Designing an antibody Fv against a deazaflavin-dependent nitroreductase

The starting design is an antibody Fv, with VH and VL domains, set against a helical patch and nearby loops of a deazaflavin-dependent nitroreductase from Actinomycetota.

Target: MKKLLAYKTPNWSLKLMNAAHRAILKISGGKLLRTYGAMKILELTTTGRKSGQQHTILLSSPVQVGEKWLVVASKGGDPKHPAWYLNLAANPQVTFNPPGEPPVKALASTVTSPEERAELWPKVVKAFWQYAFYQYRTERQIPLVWLEPVKG

Starting design: VH: EVQLVESGGGVVQPGGSLRLSCAASGFTSKYDAMHWVRQAPGKGLEWVSVILLADGSTYYADSVKGRFSISRDDSKNSLYLQMNSLRTEDTALYYCAKDIRRRSSDGSGKLKFKAVWGQGTTVTVSS VL: QSVLTQPPSASGTPGQRVTISCSGSSSNIGINSVNWYQQLPGTAPKLLIYSDDDRPSGVPDRFSGSKSGTSASLAISGLQSEDEADYYCAAWDDSEPYVFGGGTKLTVL

Folding the sequences together gives this model.
């Protein structure tokens, strides 16, 4: 059953979703919430652009190509970018992991090619159709970000 | 100023098909959404379908999924509704509506969506 | 049964204030903007309120909208005989992409 998420999702409901996911992960040892529909769940850790402190958030990835995971800075269609996107734009060295797995060092890169975006956006919407409504309610072009593991 | 004019309604037997058109005058932004909404005789408003113009994605009410198809011709500034396998319960006045994007004047960056309606075209499905 | 619940009728006398309620859920009104439409007999719906409380140009300021939690309200002050119409609330929904209330027939006595 597919549900239409509200295209004007408030920040508090995004926080509630994240808290619910964390509670379920804590109870299940991270095994139960590895996917959300056609998307894969991950923890992303960024460096605060003002504080320098590490911040970890749960996100969903609608597309993976090889070892690269795509994340979507939608913030439910909020007119402002999410803090985690601003952090990785300032410092693209991040870590991410599926829940319950060790963090992996990665380089974040925003998709800037209009041709690449035109190829990716339909796949993003196919995985989670509500992204189309998030884009509909904001003037900012919602960033798509590749998380690419760094090899030693 | 945006005006919407529907056409293509008529009388058809159950199982038949009709194609409704909605001609829009004035500017249509790629950030607009366009809807079909219907109203059966003596009944309230029922949402039928929407197309989001930015990416062309389409969505339908459960009552019409698999039978109706919404589409857009940007070159003619027109919206269409292909209606197949029509049933008597599809009898209604069909409206075209457009959600026009507006910026909030309060500086928040929030968007508002102002709807504009056409006058409707009548579809009668009877044997 | 409509996803958004409105009283089927309302009434008032000229000059009075009348309110029309619209009850929804967290999947629609709780997270989405509400529009209100006026439909005079034999005419197409006309936008009366959008984005919960905004009036389009040409709508008198005696019409106002508000939202609290999962409910919305349309208020009509200084009621006039020409306000006799059907009134609908509408919102996006995360399951039923777009929903209307069942409508409220307003009678001016």
């Amino acid at each position: 059953m597919k549900k239409l998420l509200a295209y004007k999702t408030p920040n508090w409901s995004l926080k509630l979703m994240n808290a619910a996911h964390r509670a379920i992960l804590k109870i299940s040892g991270g095994k139960l919430l590895r996917t959300y529909g056609a998307m894969k769940i991950l923890e992303l850790t960024t460096t605060g652009r003002k504080s320098g402190q590490q911040h970890t958030i749960l996100l969903s990835s609608p597309v993976q190509v090889g070892e690269k995971w795509l994340v979507v800075a939608s913030k439910g269609g909020d007119p402002k970018h999410p803090a985690w996107y601003l952090n990785l734009a300032a410092n693209p060295q991040v870590t991410f992991n599926p829940p319950g797995e060790p963090p992996v060092k990665a380089l974040a890169s925003t998709v800037t090619s209009p041709e690449e975006r035109a190829e990716l956006w339909p796949k993003v919407v196919k995985a989670f159709w509500q992204y189309a409504f998030y884009q509909y309610r904001t003037e900012r072009q919602i960033p798509l970000v590749w998380l690419e593991p760094v090899k030693g | 100023e945006v005006q919407l004019v529907e056409s293509g309604g008529g009388v058809v037997q159950p199982g038949g098909s009709l194609r409704l058109s909605c001609a829009a005058s004035g500017f249509t932004s790629k950030y607009d959404a366009m809807h079909w909404v219907r109203q059966a005789p003596g009944k309230g408003l029922e949402w039928v379908s929407v197309i989001l113009l930015a990416d062309g994605s389409t969505y339908y009410a459960d009552s019409v999924k698999g039978r109706f198809s919404i589409s857009r011709d940007d070159s003619k500034n027109s919206l269409y509704l292909q209606m197949n396998s029509l049933r008597t319960e599809d009898t209604a006045l069909y409206y075209c509506a457009k959600d026009i994007r507006r910026r909030s004047s309060d500086g928040s960056g929030k968007l508002k969506f102002k709807a504009v309606w056409g006058q409707g075209t009548t579809v009668t499905v009877s044997s | 049964q409509s996803v958004l619940t409105q009283p089927p009728s309302a009434s008032g006398t000229p000059g009075q204030r009348v309110t029309i309620s619209c009850s929804g859920s967290s999947s629609n009104i709780g997270i989405n903007s509400v529009n209100w439409y006026q439909q005079l007999p034999g005419t197409a719906p006309k936008l009366l309120i959008y984005s919960d409380d905004d009036r389009p140009s040409g709508v008198p300021d005696r019409f106002s909208g508000s939202k609290s939690g999962t409910s919305a309200s349309l208020a009509i002050s200084g009621l006039q005989s020409e306000d006799e119409a059907d009134y609908y609330c509408a919102a996006w929904d995360d399951s039923e992409p777009y929903v209307f209330g069942g409508g409220t027939k307003l009678t001016v006595l």

Numbering runs sequentially along each chain. Binder residues are marked VH or VL, and all others belong to the target. VH Ala33, Leu52 and Tyr59 together cover Trp129, Ala132, Phe133 and Tyr136, while VH Asp55 hydrogen-bonds to Trp121. CDR-H3 lies along Tyr136 to Glu139, where VH Arg101 and Arg103 form salt bridges with the glutamate. VL mainly holds the N-terminal stretch around Tyr7. All structures and binding effects here are predictions, and they may be mistaken.

1. What happens with VH L111F/F113Y and VL D94T? VH Leu111 rests on Arg137, Thr138 and Glu139, VH Phe113 on Tyr7, Tyr136 and Arg137, and VL Asp94 on Leu4 and Leu5. Predicted affinity decreases sharply, and no reliable pose emerges. A larger ring and an added hydroxyl may crowd CDR-H3, but none of the mutations can be singled out.

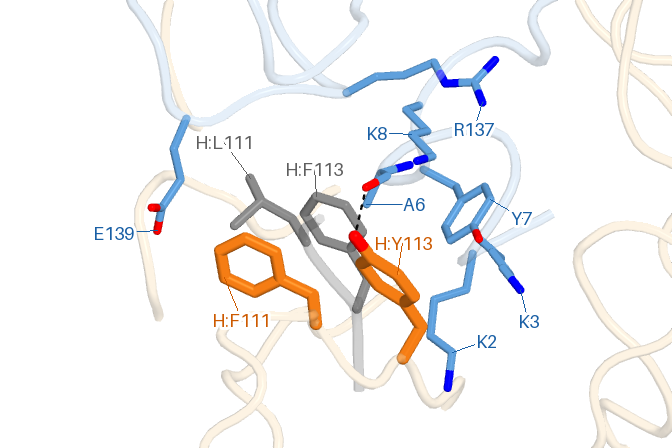
VH F113Y and L111F near target Tyr7, Arg137 and Glu139, with old side chains gray, new ones orange and target residues blue. Here and below, any dashes link polar atoms that lie close in one sampled model; some don't hold up in repeat predictions, and the text doesn't count them.

2. Can the rim take VH Y31L/G109A and VL S95T? VH Tyr31 grazes Tyr136, VH Gly109 grazes Pro79, and VL Ser95 has no lasting contact. The variant scores far below the starting design, with its placement uncertain. Such light contacts do not explain the loss, though replacing a glycine could restrict the shape of CDR-H3.

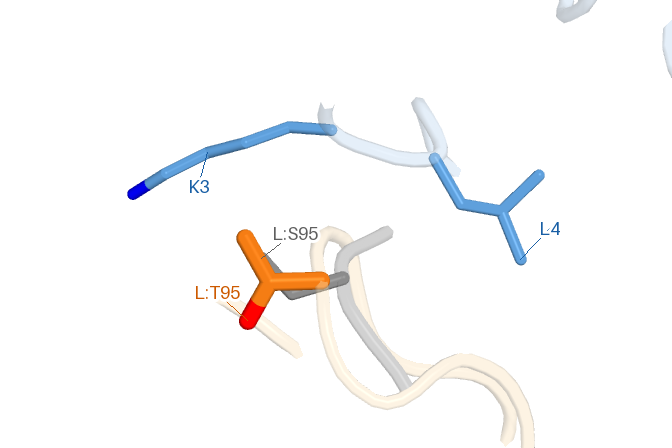
VL S95T overlaid on the earlier pose, near target Lys3 and Leu4.

3. How about VH A33T with VL W92F/D94T? VH Ala33 sits against Tyr136, and VL Asp94 against Leu4 and Leu5. VL Trp92 touches Phe133 and Tyr7, hydrogen-bonding to the latter. The combination is expected to hurt, and it yields no dependable pose. Phenylalanine cannot make that hydrogen bond, and a branched threonine may fit poorly beside Tyr136.

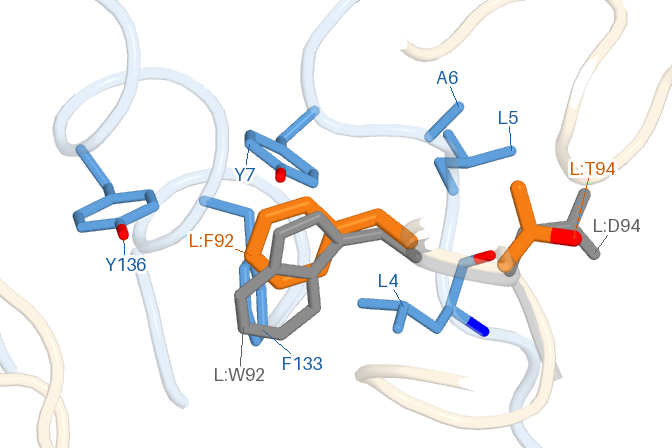
VL D94T and W92F overlaid on the earlier pose, with target Leu4, Leu5, Tyr7 and Phe133.

4. What follows from VH R103V/F113Y and VL G30K? VH Arg103 pairs with Glu139, VH Phe113 meets Tyr7, Tyr136 and Arg137, and VL Gly30 makes no steady contact. This variant underperforms badly in silico and cannot be placed with confidence. Valine gives up the salt bridge, a plausible cost, although F113Y is also shared with trial 1.

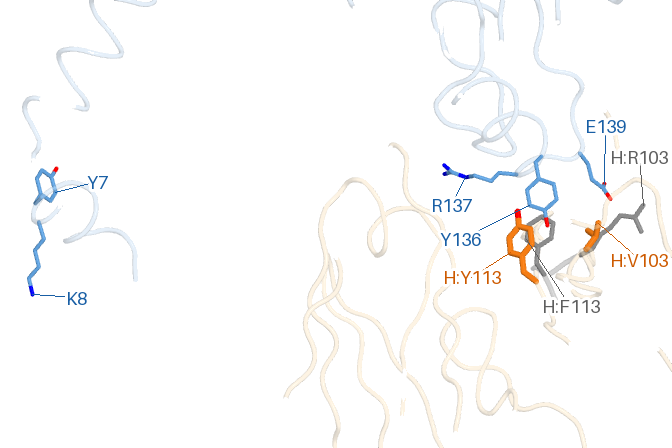
VH F113Y and R103V beside target Tyr7, Tyr136, Arg137 and Glu139.

5. Where do VH L111W and VL D93V/P97E lead? VH Leu111 lies along Arg137 to Glu139, while neither VL residue steadily touches the target. Predicted affinity decreases steeply, leaving the pose unresolved. As in trial 1, an aromatic ring may be too bulky at VH 111, and losing the proline could also loosen CDR-L3.

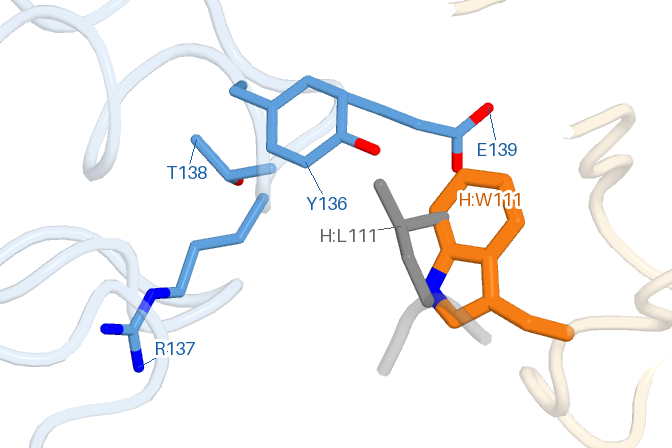
VH L111W overlaid on the earlier pose, next to target Tyr136, Arg137, Thr138 and Glu139.

6. What does VL W92M do alone? The tryptophan hydrogen-bonds to Tyr7 and leans on both Tyr7 and Phe133. Predicted affinity increases, and this becomes the working design. The Fv shifts, with VL Met92 settling on Phe133 and Tyr134, and VH Val50 and VL Pro97 also reaching Phe133. VH Arg101 trades its salt bridge for a hydrogen bond to the Tyr136 backbone, and VH Asp55 loses its bond to Trp121. A flexible, nonpolar side chain probably lets the binder close around Phe133 in a way that a rigid ring does not.

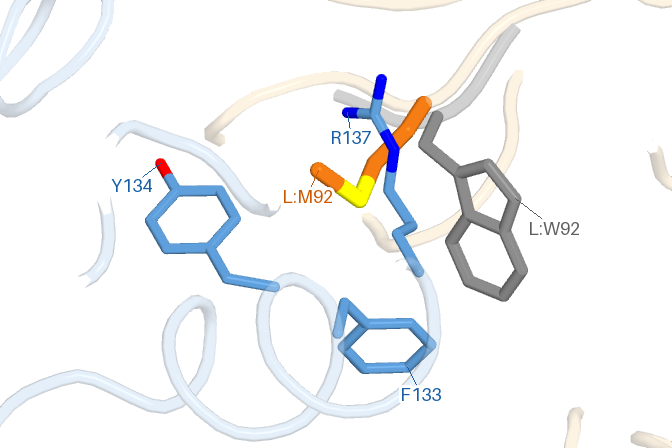
VL W92M, with the old binder overlaid on the new pose, near target Phe133, Tyr134 and Arg137.

7. How does the working design respond to VH L52Y/F113I and VL E96V? VH Leu52 covers Ala132, Phe133 and Tyr136, VH Phe113 now rests on Tyr136 and Arg137, and VL Glu96 brushes Trp129. The set is expected to hurt greatly, and no trustworthy pose results. Tyrosine may overfill the space against the helix, while isoleucine lacks the flat face of phenylalanine.

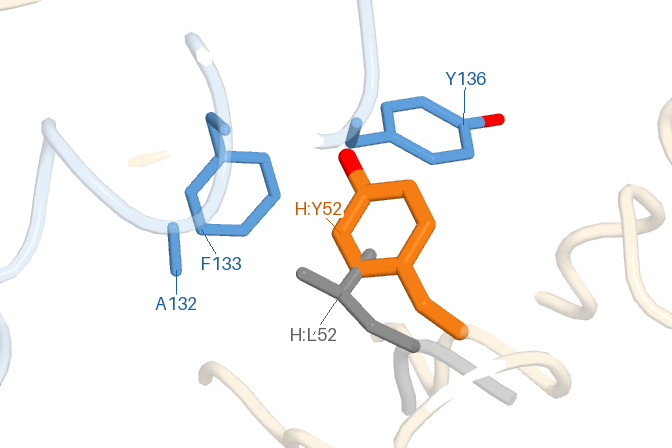
VH L52Y overlaid on the earlier pose, against target Ala132, Phe133 and Tyr136.

8. And VH Y59E/R103L/K110Y? VH Tyr59 lies on Trp129 and Phe133, VH Arg103 pairs with Glu139, and VH Lys110 touches Pro79. The result scores far below the working design, with no settled position on the target. Putting a charge against aromatic rings and removing a salt bridge are both likely costs.

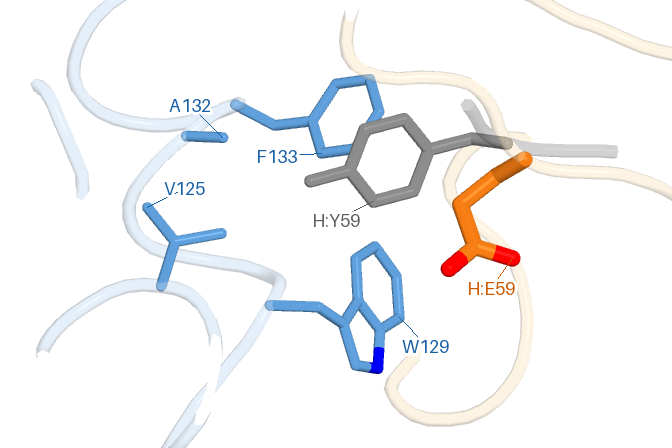
VH Y59E with target Val125, Trp129, Ala132 and Phe133.

9. What comes of VH D99N/F113L and VL E96K? VH Asp99 grazes Tyr136, VH Phe113 presses on Tyr136 and Arg137, and VL Glu96 grazes Trp129. Predicted affinity decreases by a wide margin. VH Asn99 and VL Lys96 keep their faint contacts, but VH Leu113 has no steady hold. The pose moves, and VH Leu52 leaves Tyr136 as VH Arg101 comes against it. The missing ring is the likeliest cause, though it is not isolated.

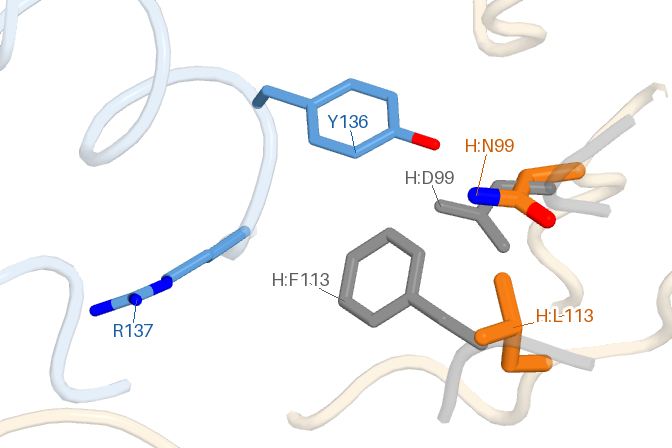
VH F113L and D99N beside target Tyr136 and Arg137.

10. Does VH R101K/F113Y with VL D93G change the picture? VH Arg101 bonds to the Tyr136 backbone, VH Phe113 sits on Tyr136 and Arg137, and VL Asp93 skims Trp129. In silico, the variant underperforms heavily. VH Lys101 keeps the backbone bond, but VH Tyr113 only brushes Arg137. As the pose shifts, VL Met92 reaches Trp129, VH Tyr59 loses it, and the VL Asp94 backbone gives up a hydrogen bond to Gln130. Even an extra hydroxyl may unseat the ring at VH 113, though the other mutations could contribute.

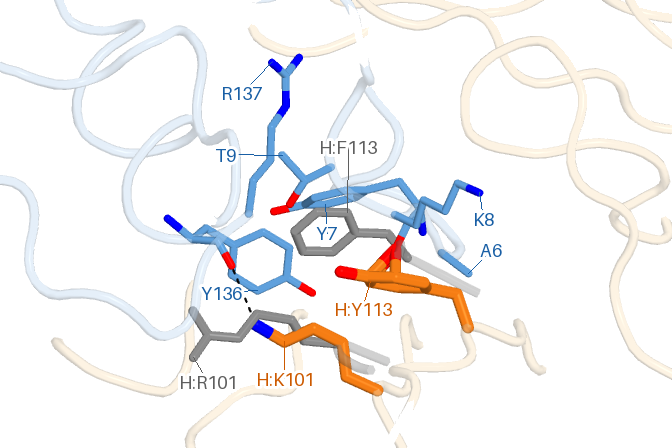
VH R101K and F113Y, with the old binder overlaid on the new pose, near target Tyr7, Tyr136 and Arg137.

11. What about VL S33F, where the serine just skims Arg137? It scores about level with the working design, which is kept. The new ring lies against Arg137, and a shift in pose brings VL Met92 onto Trp129. These added contacts bring no clear predicted gain, perhaps because the rearrangement costs as much as they supply.

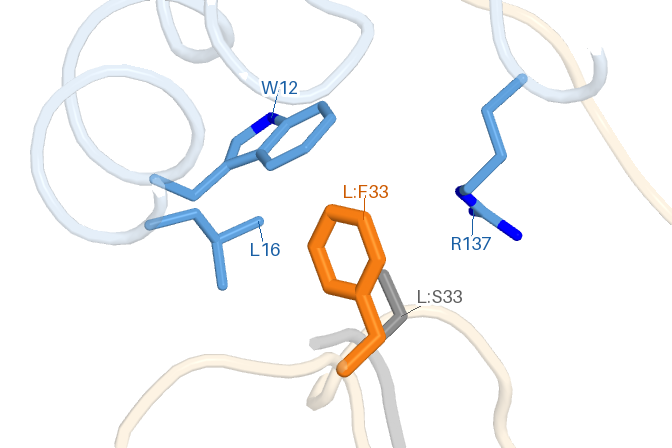
VL S33F, with the old binder overlaid on the new pose, near target Trp12, Leu16 and Arg137.

12. How do VH D55E and VL N32L/E96S fare? VH Asp55 only grazes Trp121, VL Asn32 hydrogen-bonds to Arg137, and VL Glu96 brushes Trp129. Together the mutations are expected to help, and all are carried forward. VH Glu55 hydrogen-bonds to Trp121, VL Leu32 rests against Arg137, and VL Ser96 stays marginal. Glutamate's extra methylene plausibly spans the gap opened in trial 6, but the credit belongs to the set.

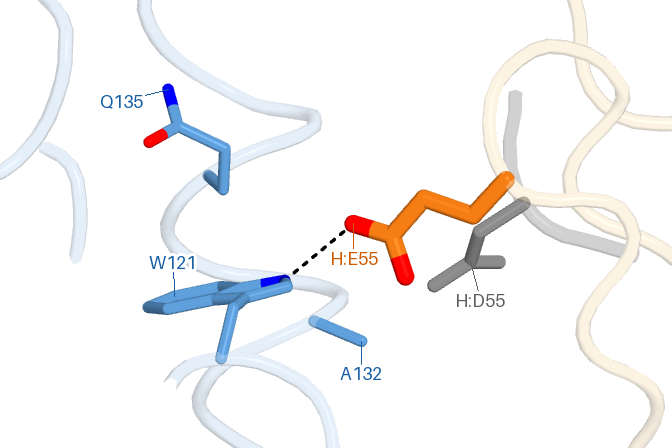
VH D55E with target Trp121, Ala132 and Gln135.

13. What is the effect of VH S57N/Y59F/D99N? VH Ser57 has no stable contact, VH Tyr59 lies on Trp129 and Phe133, and VH Asp99 grazes Tyr136. The variant outperforms the working design in silico and replaces it. VH Asn57 reaches Ala132, VH Phe59 covers Ala132 as well as Trp129 and Phe133, and VH Glu55 now also nestles against Trp121. A closer fit of CDR-H2 to this nonpolar surface may explain the gain. VH Asn99 stays peripheral, and its presence here suggests that it was not the main problem in trial 9.

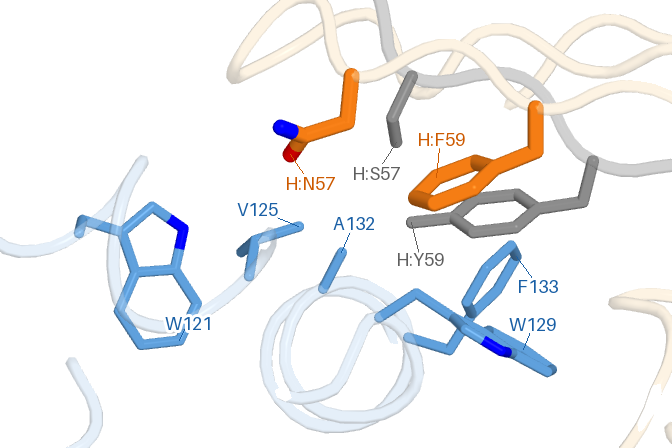
VH Y59F and S57N against target Trp121, Trp129, Ala132 and Phe133.

14. What do VH D32L/R103H and VL S95I bring? VH Asp32 skims Tyr136, VH Arg103 pairs with Glu139, and VL Ser95 skims Trp129. Predicted affinity decreases markedly, and the pose becomes unreliable. Histidine is shorter than arginine and mostly neutral, so it probably cannot keep the salt bridge. The new nonpolar residues may also disturb their loops.

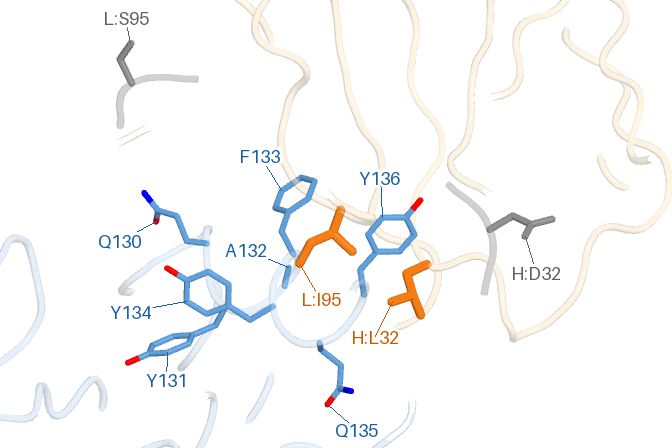
VL S95I and VH D32L overlaid on the earlier pose, along target Gln130 to Tyr136.

The best design is that of trial 13, carrying VH D55E/S57N/Y59F/D99N and VL N32L/W92M/E96S. It scores far above the start, although its modelled interface is only moderately certain.

Final design: VH: EVQLVESGGGVVQPGGSLRLSCAASGFTSKYDAMHWVRQAPGKGLEWVSVILLAEGNTFYADSVKGRFSISRDDSKNSLYLQMNSLRTEDTALYYCAKNIRRRSSDGSGKLKFKAVWGQGTTVTVSS VL: QSVLTQPPSASGTPGQRVTISCSGSSSNIGILSVNWYQQLPGTAPKLLIYSDDDRPSGVPDRFSGSKSGTSASLAISGLQSEDEADYYCAAMDDSSPYVFGGGTKLTVL

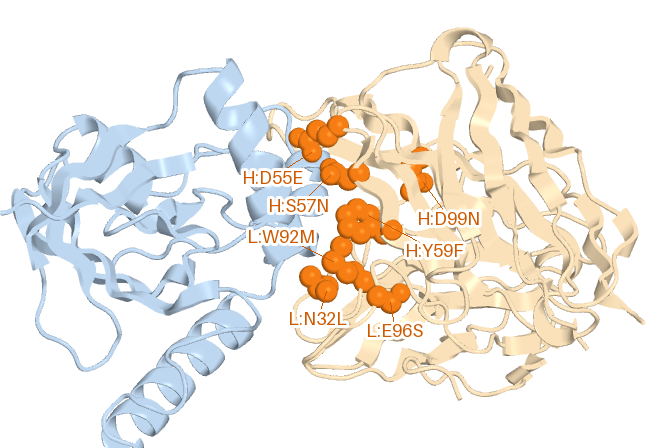
The whole final complex, with the target pale blue, the binder pale orange and side chains that differ from the start as orange spheres.

What, then, does this target want? The predictions favor nonpolar cover for the helical surface of Trp129, Ala132, Phe133 and Tyr136. That comes from a flexible methionine at VL 92, the only gain traced to a single mutation, along with VL Pro97, a small VH Ala33, aliphatic VH Val50 and Leu52, and aromatic VH Phe59. At the edge, they favor VH Asn57 beside Ala132 and a glutamate at VH 55, long enough to bond to Trp121.

In CDR-H3, the predictions favor keeping VH Arg101 for backbone hydrogen bonds to Tyr136 and Thr138, VH Arg103 for the charge of Glu139, VH Leu111 along Arg137 to Glu139, and VH Phe113 on Tyr136 and Arg137. They argue against aromatic bulk at VH 52 or 111, an acid at VH 59, and the replacements tried at VH 103 and 113, with the caution that each of these came alongside other mutations.